# Substitutions in a nanobody against a group II intron maturase domain

A tryptophan on a target helix, with two leucines close by, is the most distinctive residue of the site studied here. The target is a group II intron maturase-specific domain-containing protein from Erysipelotrichales, possibly a single domain of it. All structures and effects come from computer prediction, and none is confirmed by experiment.

Target sequence: MTKTKVCRPNGLKYLGYSFFQRNGWKPKPHIKSVEKLKAKLHELTIRSKSISMESRIAKINSVIRGWVNYFRICEMKTVLRTIDKWLRVRIRMCIWKQWKTIQKRRRALMKLGAPRWLAEGLSNSRKGCMAIAKGGLGSFISEKILKLKGLLSLTDHYQEVHSY

Starting nanobody: QVQLQESGGGLVQAGGSLRLSCTASGRTFSIYYMGWFRQAPGKEREFVATVLLDYDITDYADSVKGRFTISRDNAKNTVYLQMNSLKPEDTAVYYCAADTDGYGYNRDNYDYWGQGTQVTVSS

Co-folded model of the target and the binder:
């Protein structure tokens, strides 16, 4: 049985949780728990990792389900929204790297709805993978496309299990 | 919020040249595409040219390809339309437009517009 501390609960770490005061004490994930999640998701989105996109997404979804389910009682929408946006950029980088060649990138962008002049321009760009993923790819490798590829959103899953 | 101000319009003889400028102000870091449109009296506004700013990737209406060139100066948040070999059919009010949501490759997806500058090409 865990010993109860007699102290103010804000900042108190307990089983990966911390607490803050807003109309009473409310749980949130401890900052180290959030850092651990991001580190794990970062490792799964390293572009040099030689795994299929399908396998990568399955592993990411497993991590998301486990972490969000554990912390489902927390008020954490803003931090999850931020991680969702960051993760989408990371996945776009991986997809861009997997396409490898200018010709594959052009064909893939056109299949996703890009006009030829734009697909040619983006695929021939000398800008780095991060820059392309932040600026040029979001209109084509959209949030909807990533969802169709099976990527689970942290915020969507949280809304499902938090209101459960 | 983005504000656009055109300049450089005027009267020119057929075969001549003119250079339009459009300067963006406000939240300029949010702009993906800047483009030029034009509207002749009694006609609908039509697309002329666009550029995806960070990549300098351009597109043109067929009617102006080879004669018009869109370019930009990042230091001044300015795009230009160099118009060569002008024809009386190019007479119109020219509008600068900006896209801030990333869909400016679709000619109908421009959210911010300048006031317009008149270009008149005499025979």
């Amino acid at each position: 049985m865990t010993k109860t501390k007699v102290c103010r609960p804000n900042g108190l770490k307990y089983l990966g949780y911390s607490f803050f005061q807003r109309n009473g004490w409310k749980p949130k994930p401890h900052i180290k728990s959030v850092e651990k999640l991001k580190a794990k998701l970062h490792e799964l989105t390293i572009r040099s990792k030689s795994i299929s996109m399908e396998s990568r997404i399955a592993k990411i979804n497993s991590v998301i389900r486990g972490w969000v389910n554990y912390f489902r009682i927390c008020e954490m929408k803003t931090v999850l929204r931020t991680i969702d946006k960051w993760l989408r950029v990371r996945i776009r980088m991986c997809i861009w790297k997997q396409w490898k060649t200018i010709q594959k990138r052009r064909r893939a962008l056109m299949k996703l709805g890009a006009p030829r002049w734009l697909a040619e321009g983006l695929s021939n760009s000398r800008k780095g993978c991060m820059a392309i993923a932040k600026g040029g790819l979001g209109s084509f490798i959209s949030e909807k496309i990533l969802k169709l590829k099976g990527l689970l959103s942290l915020t969507d899953h949280y809304q499902e299990v938090h209101s459960y | 919020q983005v504000q656009l101000q055109e300049s450089g319009g005027g009267l020119v003889q057929a075969g001549g040249s003119l250079r339009l400028s459009c300067t963006a102000s406000g939240r300029t870091f949010s702009i993906y595409y800047m483009g030029w449109f034009r509207q002749a009296p009694g006609k609908e506004r039509e697309f002329v040219a666009t550029v995806l700013l960070d990549y300098d990737i351009t597109d043109y209406a067929d009617s102006v390809k080879g004669r018009f060139t869109i370019s930009r100066d990042n230091a001044k948040n300015t795009v230009y339309l160099q118009m060569n070999s002008l024809k009386p059919e190019d007479t119109a009010v020219y509008y600068c437009a900006a896209d801030t949501d990333g869909y400016g490759y679709n000619r109908d997806n421009y959210d911010y517009w300048g006031q317009g500058t008149q270009v008149t090409v005499s025979s």

Numbering is sequential along each chain. Every residue discussed from position 113 upward is the target's, and all others are the binder's. At the start, binder CDR2 lies against target Trp117, Leu118 and Leu122 and reaches Lys127 and Ala131, while CDR3 meets Trp117, Leu118 and neighbouring loops. Each trial modifies the current lead, initially this starting design.

Trial 1. Tyr33→Lys in CDR1 is paired with Thr58→Ser in CDR2. Tyr33 grazes target Trp117 and Leu118, and Thr58 grazes Trp117. The predicted result is much poorer binding. No reliable pose emerges. A charge beside these nonpolar residues may be costly, but the two substitutions cannot be separated.

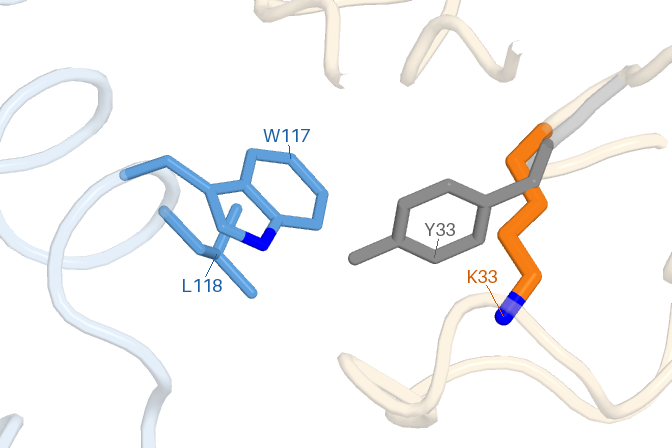
Tyr33→Lys near Trp117 and Leu118, overlaid on the earlier pose, with the old side chain gray, the new one orange and target residues blue. These views use one predicted model apiece and draw its polar contacts as dashes; the text goes by what most predictions agree on, which may be fewer bonds.

Trial 2. Tyr55→Asn and Ile57→Leu both alter CDR2. Tyr55 rests against target Leu122, Lys127 and Ile132 and hydrogen-bonds to the Ala131 backbone, while Ile57 covers Trp117, Leu118, Gly121 and Leu122. Predicted binding moves sharply downward, and the binder's placement becomes uncertain. Asparagine offers less nonpolar surface and leucine branches differently, so either could disturb the fit.

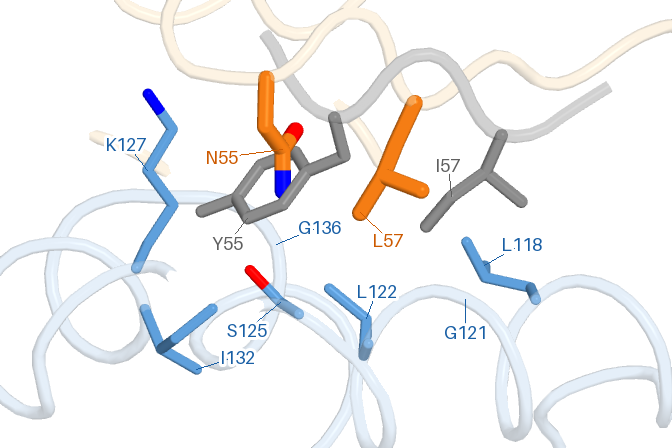
Tyr55→Asn and Ile57→Leu beside target Leu118, Leu122, Lys127 and Ile132.

Trial 3. This trial combines Asp59→Gly in CDR2 with Tyr103→Ile and Tyr105→His in CDR3. Asp59 lies against target Trp117 and hydrogen-bonds to it, Tyr103 brushes Ser139, and Tyr105 sits against Pro115, Trp117, Leu118 and Phe140. The computed outcome is strongly negative for binding, with no dependable pose. Weakening two contacts with Trp117 at once is a plausible cause.

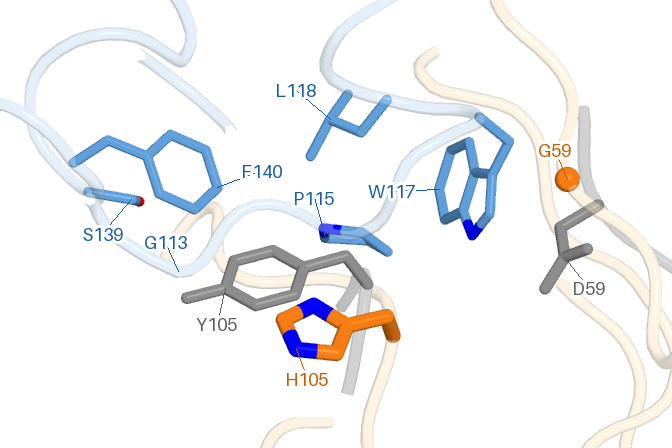
Tyr105→His and Asp59→Gly around target Pro115, Trp117, Leu118 and Phe140.

Trial 4. Asp59→Ile replaces a hydrogen-bond partner of target Trp117, and Gly102→Ser changes a CDR3 residue whose backbone bonds to Ser139. The variant is predicted to be a far weaker binder than the current lead, and it finds no settled position. The loop may need glycine's conformational freedom, although isoleucine could equally be responsible.

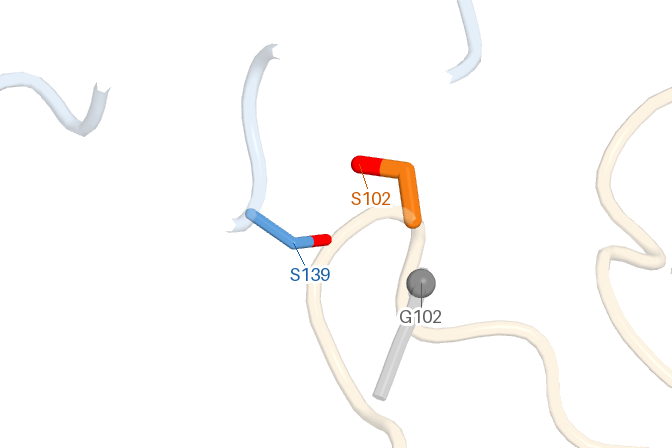
Gly102→Ser near target Ser139, overlaid on the earlier pose.

Trial 5. Asp54→Trp changes a CDR2 residue that forms a backbone hydrogen bond with target Lys127. The substitution is expected to reduce affinity greatly. Without a trustworthy pose the cause is unclear, though the large indole may fit poorly here.

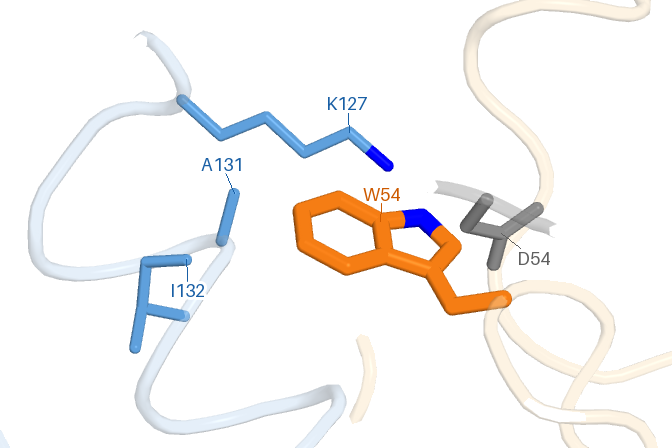
Asp54→Trp beside target Lys127, Ala131 and Ile132.

Trial 6. Tyr105→Ser removes the ring that contacts target Pro115, Trp117, Leu118 and Phe140. The variant is dropped, as it is modelled to bind much worse and has no reliable pose. Serine is probably too small and polar to cover this hydrophobic patch.

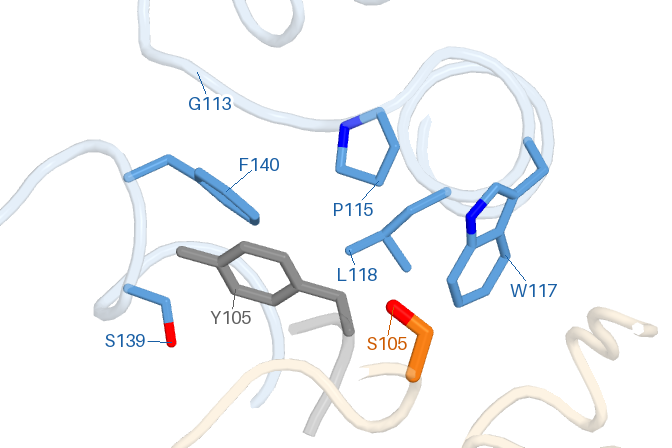
Tyr105→Ser near target Pro115, Trp117, Leu118 and Phe140, overlaid on the earlier pose.

Trial 7. Tyr55→Gly removes the side chain lying against target Leu122, Lys127 and Ile132, while Asp59→Thr changes a contact with Trp117. The prediction is much poorer binding, with the pose unresolved. An empty space at position 55 is a likely contributor, though threonine may share the cost.

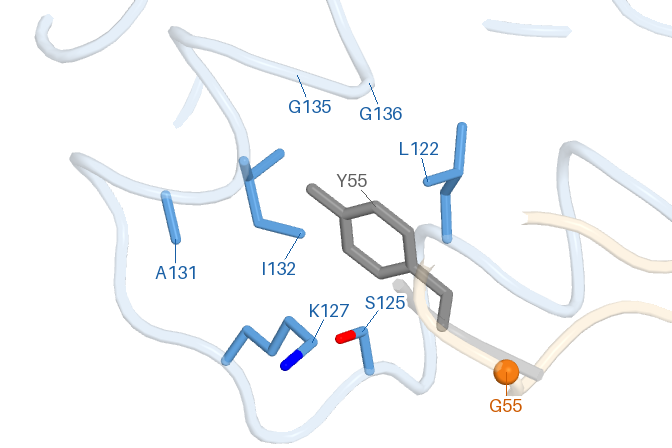
Tyr55→Gly near target Leu122, Lys127, Ala131 and Ile132, overlaid on the earlier pose.

Trial 8. Tyr33→His alone alters the light contact with target Trp117 and Leu118. The computed direction is steeply downward, and no credible pose remains. So slight a contact does not explain the loss, and Tyr33 may instead support the surrounding binder loops.

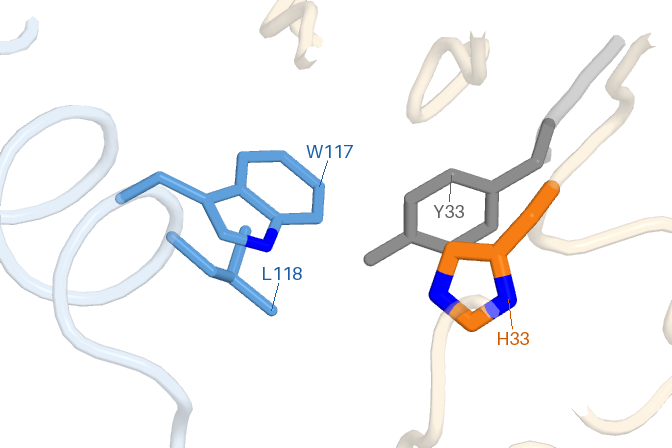
Tyr33→His beside target Trp117 and Leu118.

Trial 9. Tyr55→Gly is combined with Gly102→Pro and Tyr103→Asn. The original residues respectively lie against target Leu122, Lys127 and Ile132, bond to Ser139, and graze Ser139. The computed effect on binding is strongly negative, leaving the pose undefined. Proline restricts the backbone and lacks an amide hydrogen, which may compound the loss of the Tyr55 side chain.

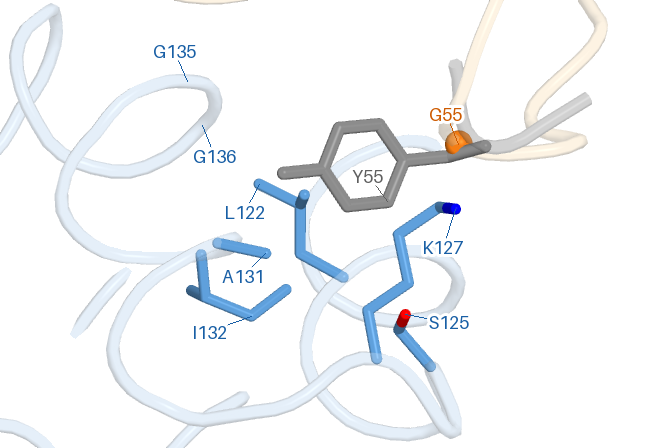
Tyr55→Gly near target Leu122, Lys127 and Ile132, overlaid on the earlier pose.

Trial 10. Asp54→Glu lengthens the residue with the backbone bond to target Lys127, and Asp111→Gln neutralizes a CDR3 residue that has no persistent target contact. This variant is predicted to be a stronger binder and becomes the current lead. Glu54 only brushes Lys127, Gln111 still makes no lasting contact, and Tyr55 now also reaches Gly136. A small shift of CDR2 may help, but the contacts do not clearly explain the gain.

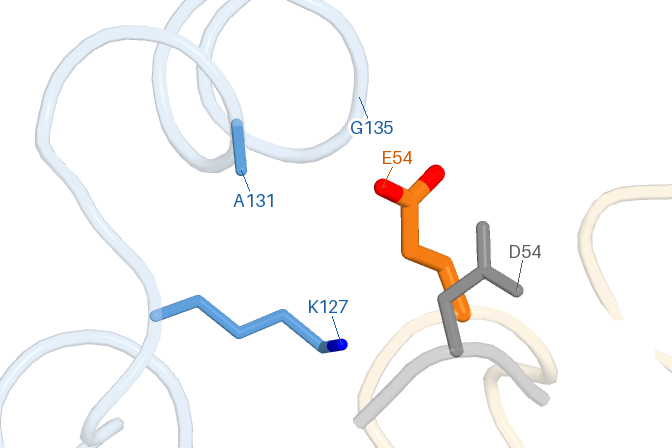
Asp54→Glu beside target Lys127, Ala131 and Gly135.

Trial 11. Glu54→Tyr, Asp59→Tyr and Tyr103→Gln are made together. Glu54 grazes target Lys127, Asp59 hydrogen-bonds to Trp117, and Tyr103 grazes Ser139. The set is expected to boost affinity, and all three are carried forward. Tyr54 lies against Lys127 and Ala131, and Tyr59 meets Trp117 without the hydrogen bond. Gln103 makes no regular contact, and binder Thr50 loses touch with Trp117. Added aromatic packing may account for the gain, though no substitution is isolated.

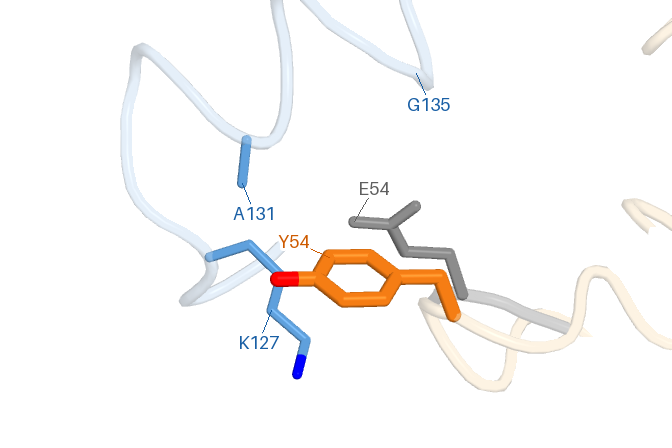
Glu54→Tyr beside target Lys127, Ala131 and Gly135.

Trial 12. Tyr33→His, Tyr55→Glu and Tyr59→Arg replace three tyrosines. Tyr33 brushes target Trp117 and Leu118, and Tyr59 rests on Trp117. Tyr55 contacts Leu122, Lys127 and Gly136 and bonds to the Ala131 backbone. The variant is dropped, with far worse predicted binding and no reliable pose. His33 is damaging alone in trial 8, so the effect of the two charges is unknown.

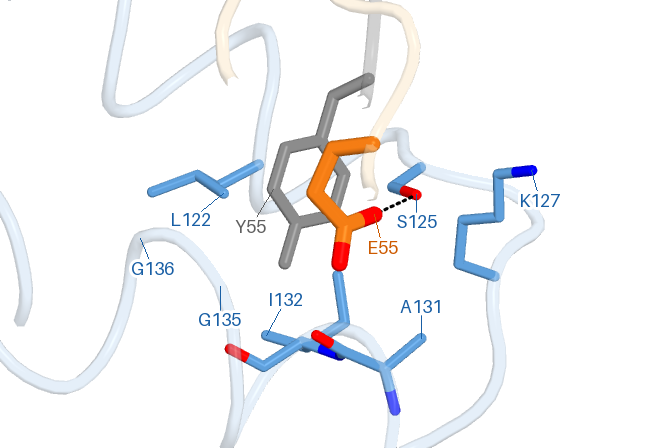
Tyr55→Glu beside target Leu122, Lys127, Ala131 and Gly136.

Trial 13. Tyr55→Leu changes the residue that contacts target Leu122, Lys127 and Gly136 and bonds to the Ala131 backbone. The prediction is improved binding, making this the current lead. Leu55 nestles against Lys127, Ala131, Ile132 and Gly135. Binder Tyr54 trades Lys127 for Gly135, and Thr50 regains Trp117. A compact hydrophobic side chain apparently suits this helix surface well enough to outweigh the lost hydrogen bond.

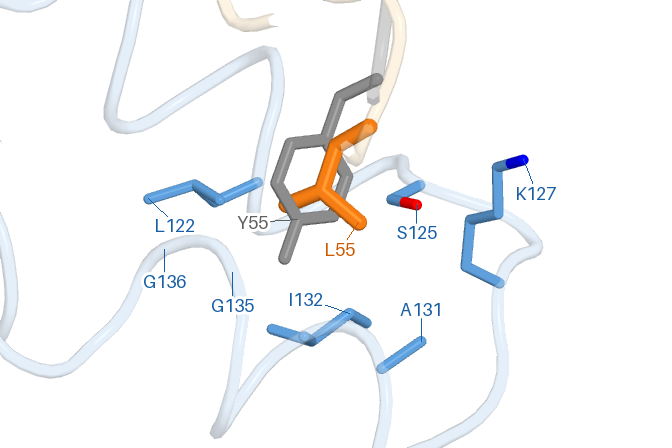
Tyr55→Leu beside target Lys127, Ala131, Ile132 and Gly135.

Trial 14. Tyr33→Leu replaces the ring that grazes target Trp117 and Leu118. Predicted binding moves downward. Leu33 brushes only Trp117. Binder Tyr32 gains a hydrogen bond to the Gly136 backbone, but Ile57 loses Leu118, and Tyr105 loses both Trp117 and Leu118. This suggests that Tyr33 helps position its neighbours over the hydrophobic patch.

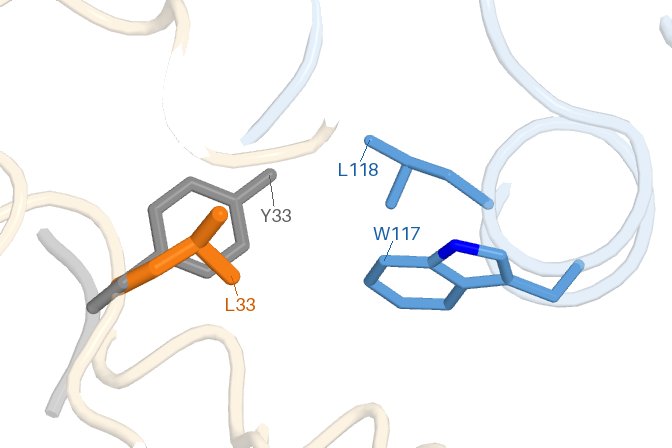
Tyr33→Leu beside target Trp117 and Leu118.

Trial 15. Tyr59→Asp and Gln103→Tyr restore two starting residues. In the current lead, Tyr59 rests on target Trp117 and Gln103 just reaches Ser139. The computed outcome is strongly negative for binding, with no dependable pose. The starting design accommodates both residues, so their effect probably depends on the surrounding substitutions.

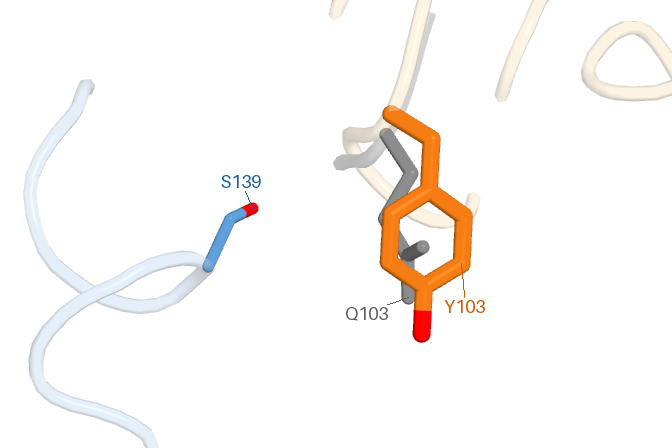
Gln103→Tyr near target Ser139, overlaid on the earlier pose.

Trial 16. Tyr59→Asn shrinks the side chain resting on target Trp117. The variant is predicted to bind about as well as the current lead, which is retained. Asn59 still lies against Trp117, so a ring appears unnecessary here. The loss in trial 15 may therefore reflect aspartate's charge, Tyr103, or both.

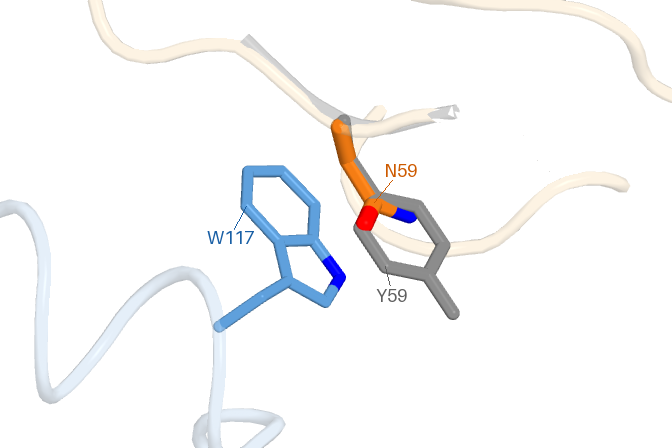
Tyr59→Asn beside target Trp117.

The best design overall is that of trial 13, carrying Asp54→Tyr, Tyr55→Leu, Asp59→Tyr, Tyr103→Gln and Asp111→Gln. Its interface is modelled with confidence, and it is predicted to bind far better than the start.

Final nanobody: QVQLQESGGGLVQAGGSLRLSCTASGRTFSIYYMGWFRQAPGKEREFVATVLLYLDITYYADSVKGRFTISRDNAKNTVYLQMNSLKPEDTAVYYCAADTDGQGYNRDNYQYWGQGTQVTVSS

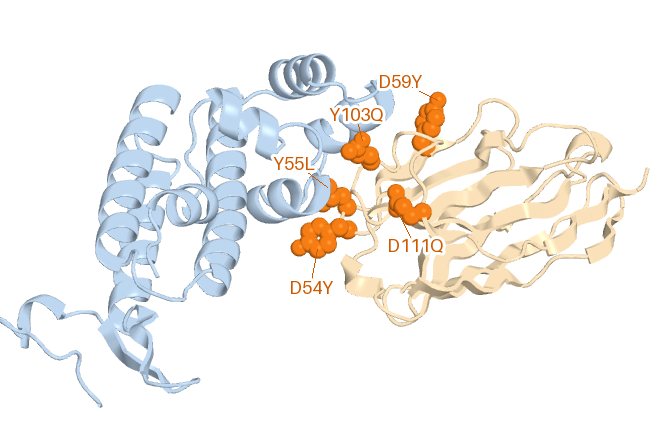
The final complex, with the target pale blue, the binder pale orange and side chains that differ from the start as orange spheres.

The predictions favor a binder that covers target Trp117 and Leu118 with Ile57 and a large aromatic at 105, supported by Tyr33. Thr50 and a neutral residue at 59, either tyrosine or asparagine, complete the contact with Trp117. Toward target Ala131, Ile132 and Gly135, they favor leucine at 55, with tyrosine accommodated at 54. Gly102 keeps its backbone bond to Ser139, although neither it nor Ile57 is tested alone.

The clearest changes to avoid are serine at 105, histidine or leucine at 33, and tryptophan at 54. Glycine or polar replacements at 55, and charge at 59 in the later designs, are also disfavored, but that evidence comes only from combined substitutions.